# Mutating a minibinder against a C-type lectin domain

The target is a C-type lectin domain-containing protein from Percomorphaceae.

Target sequence: DLMSVLFLFTVSCVTGCPSGWTRYGQRCFFVDTRHLTMAELSCISHGGNLASIHSSWENLCIRHLIYQTCRAYVTAWIGLFDAIQEGKWMWTDGSRVAYTSWGSGEPNNVGHGGEHCTEINWGGSHYWNDIPCHFRKPFVCARKL

Starting binder sequence: MTALEEFLEQFKSMVSDFIEEIIERGLYNPDYIRDQLKEYAEAFYDGLKEVKAEEEEEEEEEQ

The two are predicted to dock like this:
Amino acid sequence: DLMSVLFLFTVSCVTGCPSGWTRYGQRCFFVDTRHLTMAELSCISHGGNLASIHSSWENLCIRHLIYQTCRAYVTAWIGLFDAIQEGKWMWTDGSRVAYTSWGSGEPNNVGHGGEHCTEINWGGSHYWNDIPCHFRKPFVCARKL
Amino acid sequence: MTALEEFLEQFKSMVSDFIEEIIERGLYNPDYIRDQLKEYAEAFYDGLKEVKAEEEEEEEEEQ
């Protein structure tokens, strides 16, 4: 009957990633090619956060998604920041920081108060790098299934 | 498709993109390729552990 069909259709939409998002494990991800500052608010408006990364697998998934979306391994914002306390890196989604993939010499310990945000795909080896938050670049959002 | 099959297909696609970039940009340095492949192997191992952990968790909930 019509009620059963509508219910099943609605349940399917709720249990999968929204249109335009890609599933990796138990989360959905998307890359926004707009060059924005304050990308966290944009991710929040879509029901997510700037992406947190908790394993080398997730790191590679995000690198791959950026490549698929941009046709290049461009640098992009991820959700790691230390603006609350210099040197104390946190994920904007509140999850625990254990896995990191900082490039050689990063984050630098100079702490001049200007580099509180994190980009992925820095350099030829695609590591993480801390840079000023006011730069505009593509960004990666994530949300739970 | 099973979670394992989906994981393997995703990894296959990632390796294909890596090889595609090597060819497109002429990145034939063996040391570079080796170092990148080591990262892919680590990522594969971590991803496989995650898939197996999810299967074990689901089995325990069903028991």
């Amino acid at each position: 009957d019509l009620m059963s069909v509508l219910f099943l259709f609605t349940v399917s939409c709720v249990t999968g990633c929204p249109s335009g998002w890609t599933r990796y494990g138990q989360r959905c991800f998307f890359v926004d090619t707009r060059h924005l500052t304050m990308a966290e608010l944009s991710c929040i408006s879509h029901g997510g956060n700037l992406a947190s990364i908790h394993s080398s697998w997730e790191n590679l998934c995000i690198r791959h998604l950026i490549y698929q979306t941009c046709r290049a391994y461009v640098t992009a914002w991820i959700g790691l920041f230390d603006a609350i306390q210099e040197g104390k890196w946190m994920w904007t989604d509140g999850s625990r920081v254990a896995y990191t993939s900082w490039g050689s010499g990063e984050p630098n310990n100079v702490g001049h108060g200007g580099e509180h945000c994190t980009e992925i795909n820095w350099g030829g080896s695609h590591y993480w790098n801390d840079i000023p938050c006011h730069f505009r670049k593509p960004f990666v959002c994530a949300r739970k299934l | 498709m099973t979670a394992l099959e989906e994981f393997l297909e995703q990894f296959k696609s990632m390796v294909s993109d890596f090889i595609e970039e090597i060819i497109e940009r002429g990145l034939y340095n063996p040391d570079y390729i080796r170092d990148q492949l080591k990262e892919y192997a680590e990522a594969f191992y971590d991803g496989l552990k995650e898939v197996k952990a999810e299967e074990e968790e689901e089995e325990e909930e069903e028991q």

All structures and outcomes here are computed predictions, and none has been checked by experiment.

## Helix 1 near target Tyr24 and Trp57

When Met14→Ile is introduced into the starting binder, predicted binding is left essentially unchanged. Binder Met14 lies against target Tyr24, Trp57, Leu60, Cys61 and His64, and the shorter, branched isoleucine reaches all of these except Tyr24. A hydrogen bond from the backbone of binder Glu42 to target Ser56 also disappears. Either hydrophobic side chain seems able to cover this largely nonpolar patch. The starting design remains the current lead.

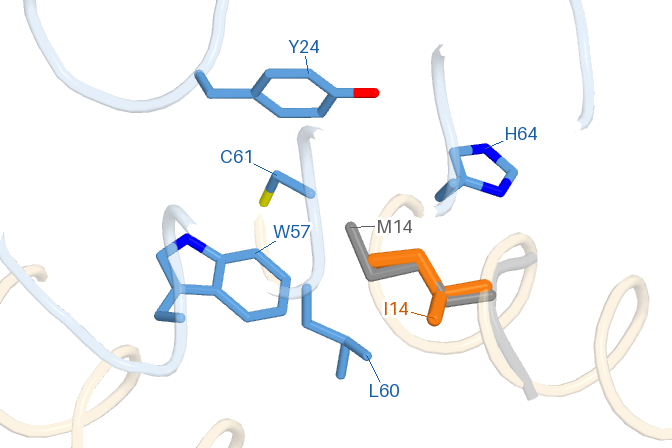
Met14→Ile beside target Tyr24, Trp57, Leu60, Cys61 and His64, with the old side chain in gray, the new one in orange and target residues in blue. Each close-up shows one of several predicted models, with close polar atoms joined by dashes; the discussion ignores those that don't recur across predictions.

Summary for Gln10→Asn: a neutral change in predicted binding. Binder Gln10 hydrogen-bonds to the backbone of target Arg23 and rests on target Tyr24 and Trp57, whereas asparagine, a carbon shorter, only grazes Tyr24. Elsewhere, binder Ser13 gains a hydrogen bond to target His64, and binder Glu42 again loses its bond to target Ser56. The glutamine's contacts may be worth little, or the new bond may offset their loss. The mutation is not kept.

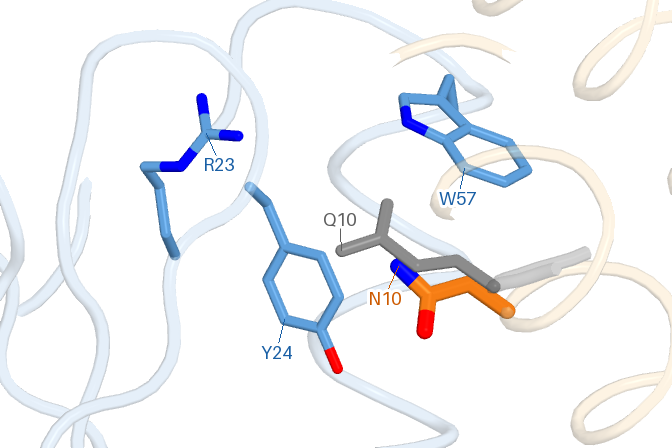
Gln10→Asn with target Arg23, Tyr24 and Trp57.

## Along helix 2

According to the prediction, the Gln36→Phe variant binds the target worse than the current lead. Binder Gln36 only brushes target Arg63, Ser125 and His126, and the phenyl ring settles against them. Binder Phe11 also reaches target Leu60, and binder Asp35 gains hydrogen bonds to target His126 and Tyr127. However, the salt bridges from binder Glu20 to target Arg71 and from binder Glu39 to target Arg63 are lost. Those charge pairs plausibly matter more than the added contacts, and Gln36 stays.

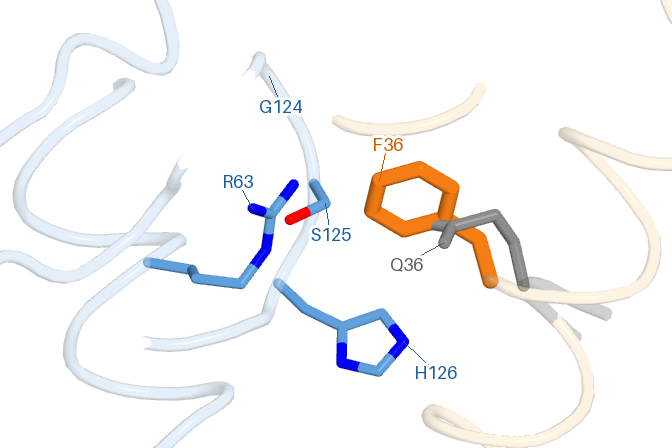
Gln36→Phe with target Arg63, Gly124, Ser125 and His126.

Were the binder to take on Glu50→Ile, the expected result would be no real change in binding. Binder Glu50 sits near target Glu58, where the like charges could repel. Isoleucine removes that pairing and makes only glancing contact with target Ser55, while the backbone bond from binder Glu42 to target Ser56 drops out. The repulsion is apparently no great burden, and the current lead is unchanged.

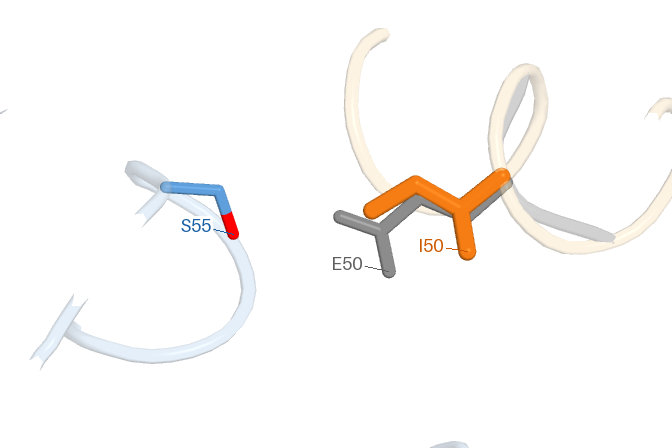
Glu50→Ile near target Ser55, with the old binder laid onto the new pose.

Per the model, Ala43→Phe probably impairs recognition of the target severely. Binder Ala43 nestles against target Ser56, Trp57 and Leu60, with its backbone hydrogen-bonded to Ser56. The variant cannot be placed reliably on the target, so it has no new contacts to interpret. A likely reason is that a space suited to a methyl group cannot hold an aromatic ring. Alanine is retained.

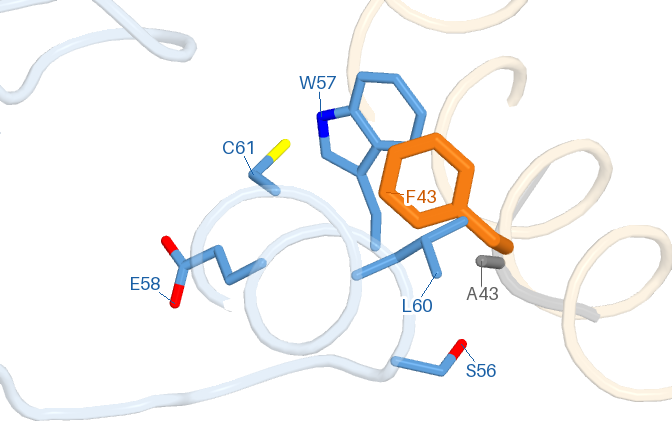
Ala43→Phe laid onto the earlier design's pose, with target Ser56, Trp57, Glu58, Leu60 and Cys61.

## Both helices around target Trp57

With Gln10→Leu, predicted binding comes out stronger than for the current lead. Leucine gives up the glutamine's hydrogen bond to the backbone of target Arg23 but still lies against target Tyr24 and Trp57. The backbone of binder Phe18 gains a hydrogen bond to target Tyr73, while that of binder Glu42 loses its bond to target Ser56.

A nonpolar side chain probably suits these aromatic rings better than an amide, which must shed water to sit against them. Asparagine's neutral result fits this reading, since it loses the same Arg23 bond at no net cost but offers no hydrophobic cover. The Leu10 design becomes the current lead.

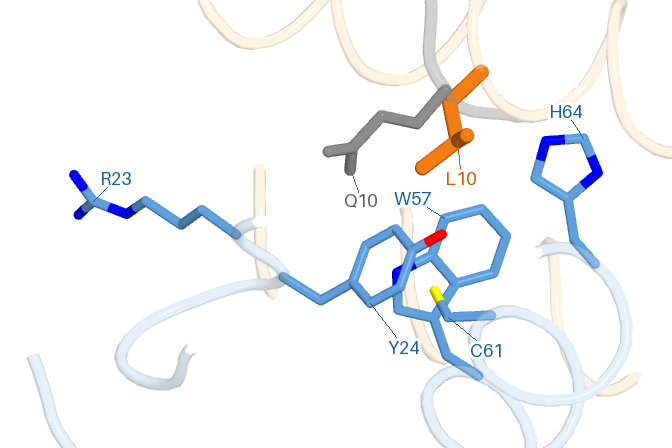
Gln10→Leu with target Arg23, Tyr24, Trp57, Cys61 and His64.

When Ala43→Leu is introduced into this new lead, modelled binding is greatly weakened. The alanine's fit against target Ser56, Trp57 and Leu60 gives way to a complex with no dependable arrangement. Leucine is hydrophobic like its surroundings, so its size is the likelier problem, as with phenylalanine. The mutation is dropped.

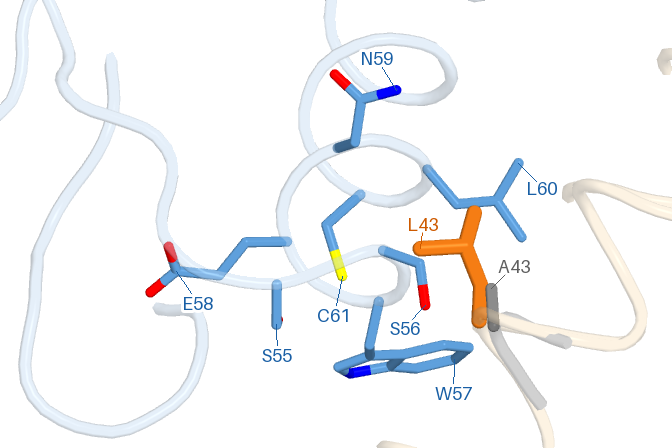
Ala43→Leu laid onto the earlier design's pose, with the target stretch from Ser55 to Cys61.

## Helix 1 near target His64 and Tyr73

Summary for Glu21→Lys: a large predicted setback. In the current lead, binder Glu21 lies against target Tyr67 and Tyr73. Lysine keeps the Tyr73 contact and hydrogen-bonds to target His126, but it leaves Tyr67, and the backbone bond from binder Phe18 to target Tyr73 is lost. A positive charge may also be unwelcome on a target face that already carries Arg63 and Arg71. Glu21 stays.

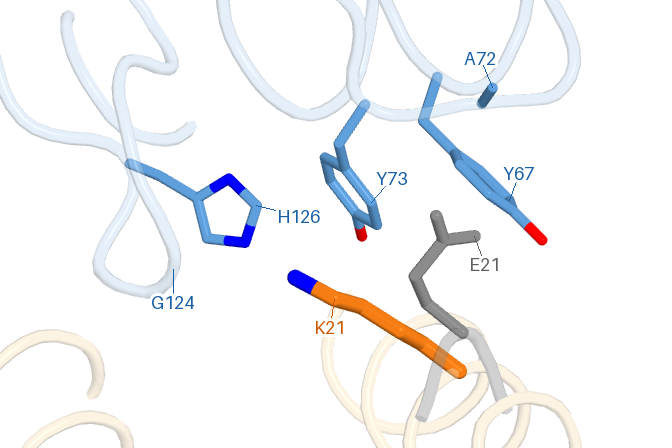
Glu21→Lys with target Tyr67, Ala72, Tyr73, Gly124 and His126.

The prediction has the Ser13→Gln variant binding worse than the current lead. Binder Ser13 is only just within reach of target His64 and Gln68, while the longer glutamine leans on His64. Nothing else shifts appreciably, so the contacts do not explain the decline. Confining a flexible polar side chain may cost more than the contact returns. Serine is retained.

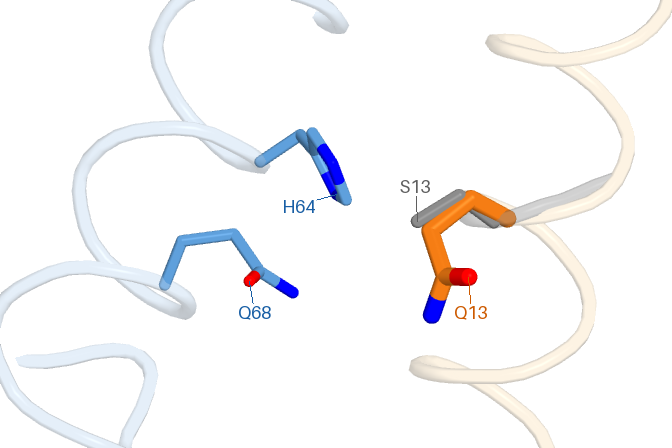
Ser13→Gln with target His64 and Gln68.

## Helix 2 facing target Ser56, Trp57 and Leu60

Were the binder to take on Tyr40→Ile, the predicted result would be weaker binding. Both side chains contact target Leu60, but the variant loses a hydrogen bond from binder Tyr32 to the backbone of target Gly124. Swapping a flat ring for a smaller, branched group may alter how helix 2 sits, with effects a couple of turns away. The current lead keeps Tyr40.

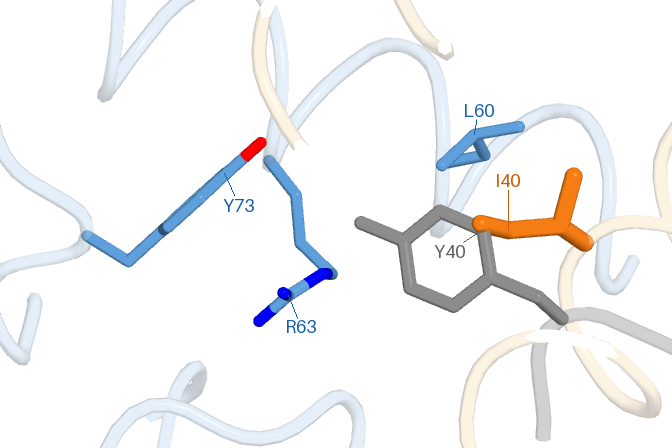
Tyr40→Ile with target Leu60, Arg63 and Tyr73.

Per the model, Gly47→Ile probably impairs recognition by a wide margin. Binder Gly47 hardly meets target Trp57, whereas isoleucine presses on it directly. Binder Phe11 then loses target Trp57, binder Ala43 loses target Leu60, and binder Asp46 loses its hydrogen bond to target Ser56. Farther along, binder Tyr32 meets target Ser125, and binder Gln36 contacts target His126 and bonds to its backbone. This pattern suggests that the added bulk acts as a wedge, tipping the binder toward a different part of the surface. Glycine stays.

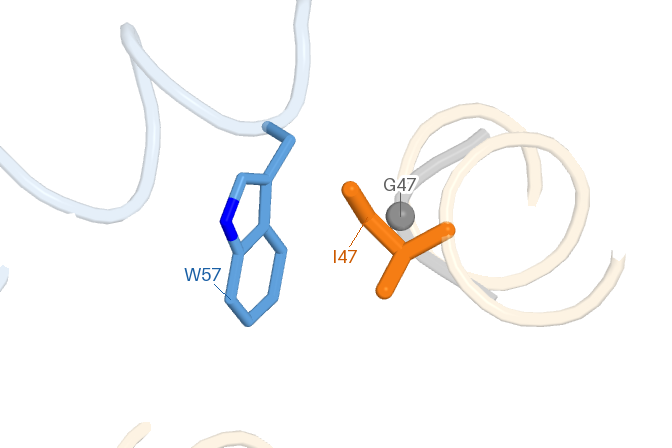
Gly47→Ile with target Trp57.

With Ala43→Glu, computed binding comes out far weaker than for the current lead. No trustworthy binding mode replaces the alanine's contacts with target Ser56, Trp57 and Leu60. Glutamate presumably has the same size problem as phenylalanine and leucine, with the added cost of burying a charge. It is not carried forward.

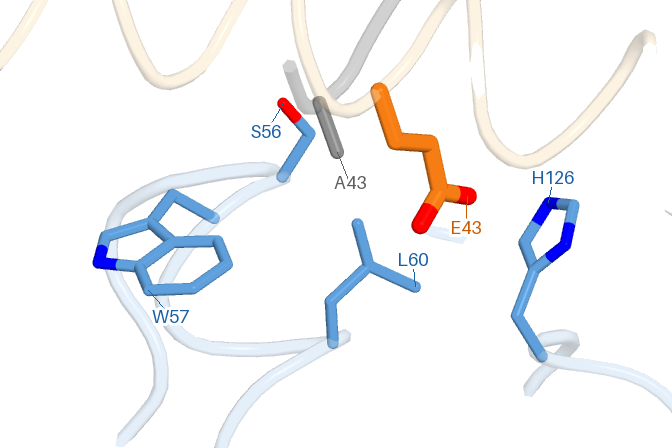
Ala43→Glu with target Ser56, Trp57, Leu60 and His126.

When Tyr40→Trp goes into the current lead, predicted binding is sharply weakened. Tryptophan touches target Leu60 just as tyrosine does, and the contacts offer no explanation for so large a drop. Since the smaller isoleucine also does worse, this position may depend on tyrosine's particular shape or its hydroxyl group. Tyr40 is kept.

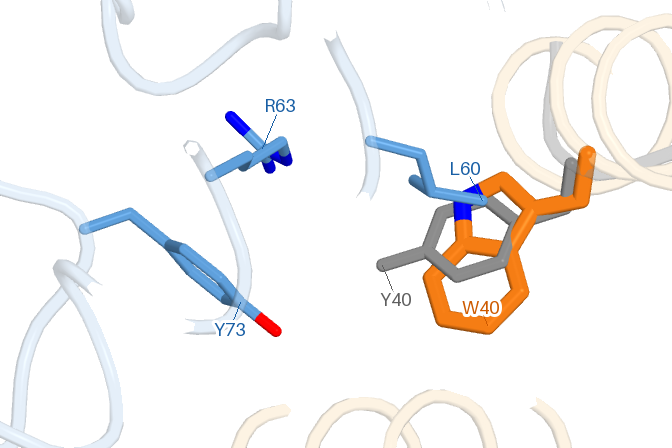
Tyr40→Trp with target Leu60, Arg63 and Tyr73.

Summary for Glu50→Leu: a major setback in the prediction. In the current lead, binder Glu50 only skims target Trp57, and leucine finds no lasting contact with the target. Distant hydrogen bonds vanish, from the binder Phe18 backbone to target Tyr73 and from binder Tyr32 to the target Gly124 backbone. Local contacts do not account for this, and isoleucine's neutral result in the starting design argues against blaming hydrophobicity alone. The mutation is discarded.

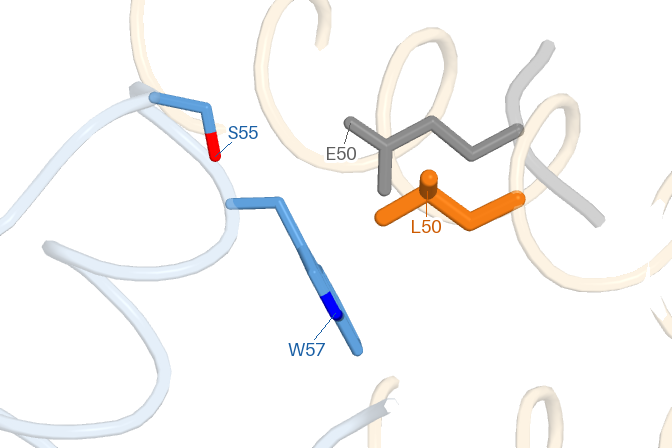
Glu50→Leu with target Ser55 and Trp57.

According to the prediction, the Glu50→Gln variant binds about as well as the current lead. Glutamine also gives up the faint touch on target Trp57 without finding a stable partner, but the rest of the interface holds. Neither that contact nor the negative charge seems necessary, which leaves the leucine result unexplained. With nothing gained, Glu50 remains.

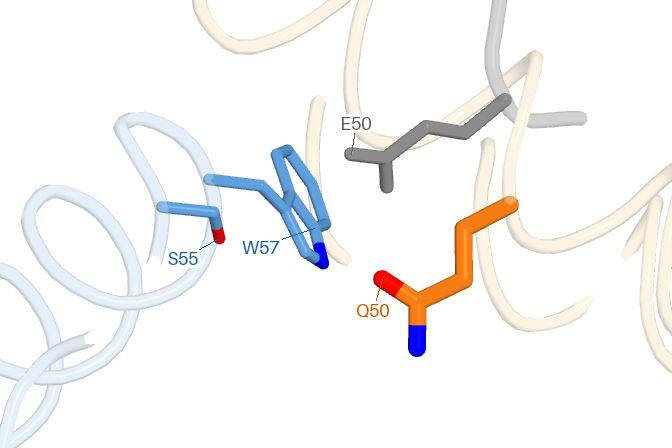
Glu50→Gln with target Ser55 and Trp57.

Were the binder to take on Ala43→Met, the expected result would be a heavy loss of binding. Alanine tucks against target Ser56, Trp57 and Leu60, while the methionine variant has no convincing placement. Aromatic, branched, charged and now flexible replacements all behave alike, making lack of room the simplest inference. Ala43 stays.

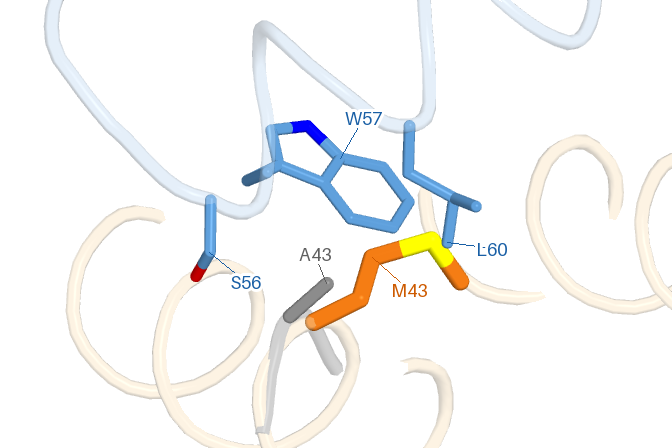
Ala43→Met laid onto the earlier design's pose, with target Ser56, Trp57 and Leu60.

## Helix 1 near target Tyr67 and Tyr73

Per the model, Asp17→Val probably leaves recognition of the target intact. Binder Asp17 hydrogen-bonds to target His64 and Gln68 and rests against target Tyr67. Valine cannot form those bonds, but it contacts both Tyr67 and Tyr73 of the target. Hydrogen bonds appear from binder Glu21 to target Tyr67 and from the binder Ala43 backbone to target Ser56, while the bond from binder Phe18 to target Tyr73 goes. The gains and losses seem to balance, and the current lead keeps Asp17.

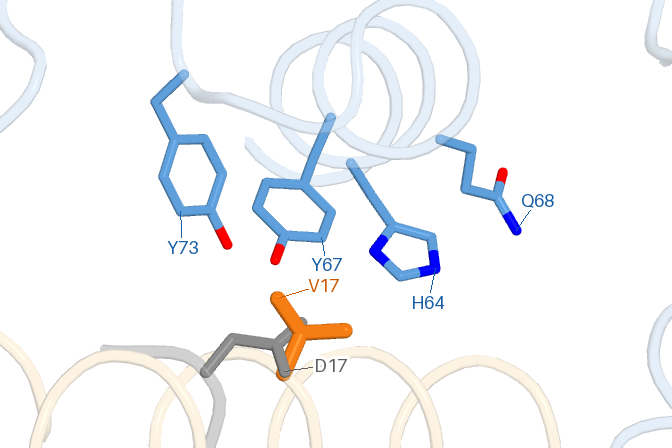
Asp17→Val with target His64, Tyr67, Gln68 and Tyr73.

With Phe18→Met, modelled binding comes out stronger than for the current lead. Binder residue 18 makes the same backbone hydrogen bond to target Tyr73 before and after, so the contacts do not reveal the reason. The more flexible methionine may let the binder's helices settle more comfortably, though that is conjecture. This mutation is carried forward.

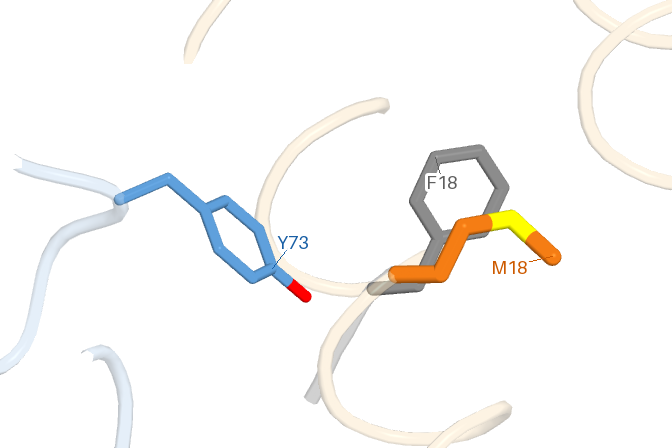
Phe18→Met with target Tyr73.

## The whole interface

The best design overall is Gln10→Leu + Phe18→Met. It is predicted to bind far better than the starting design, and its interface is modelled with confidence.

Final binder sequence: MTALEEFLELFKSMVSDMIEEIIERGLYNPDYIRDQLKEYAEAFYDGLKEVKAEEEEEEEEEQ

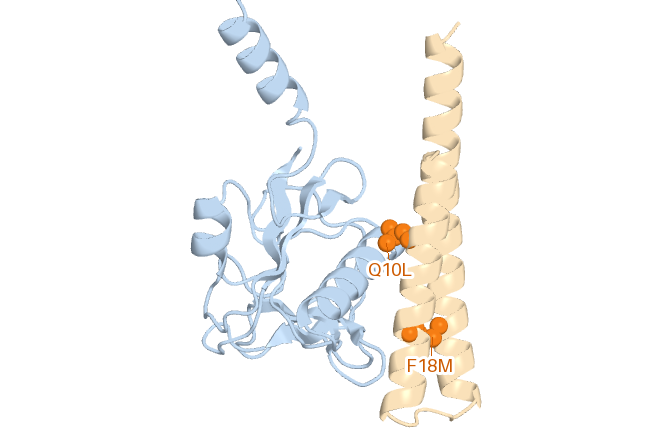
The whole final complex, with the target in pale blue, the binder in pale orange and the side chains that differ from the start as orange spheres.

The predictions favor a binder that covers target Trp57 and its neighbors Tyr24 and Leu60 with nonpolar side chains. Binder Phe7, Leu10, Phe11 and Met14 provide that cover from helix 1, with leucine preferred over an amide at position 10 and isoleucine tolerated at 14. On helix 2, tyrosine is favored over isoleucine or tryptophan at position 40, and very small residues are favored at 43 and 47, apparently because the helix runs so close to the target there.

Around this core, the favored design pairs binder Glu20 with target Arg71 and binder Glu39 with target Arg63, and keeps binder Glu21 against target Tyr73. Hydrogen bonds join binder Ser13 and Asp17 to target His64, binder Asp17 to target Gln68, binder Tyr32 to the target Gly124 backbone, and binder Asp46 to target Ser56. Binder position 17 also accepts valine, and methionine is preferred to phenylalanine at 18.

On the binder, the predictions argue against bulk at 43 or 47, lysine at 21, glutamine at 13, phenylalanine at 36 and leucine at the otherwise tolerant position 50. Several of these add contacts and still weaken predicted binding, so a new contact is best weighed against what it displaces.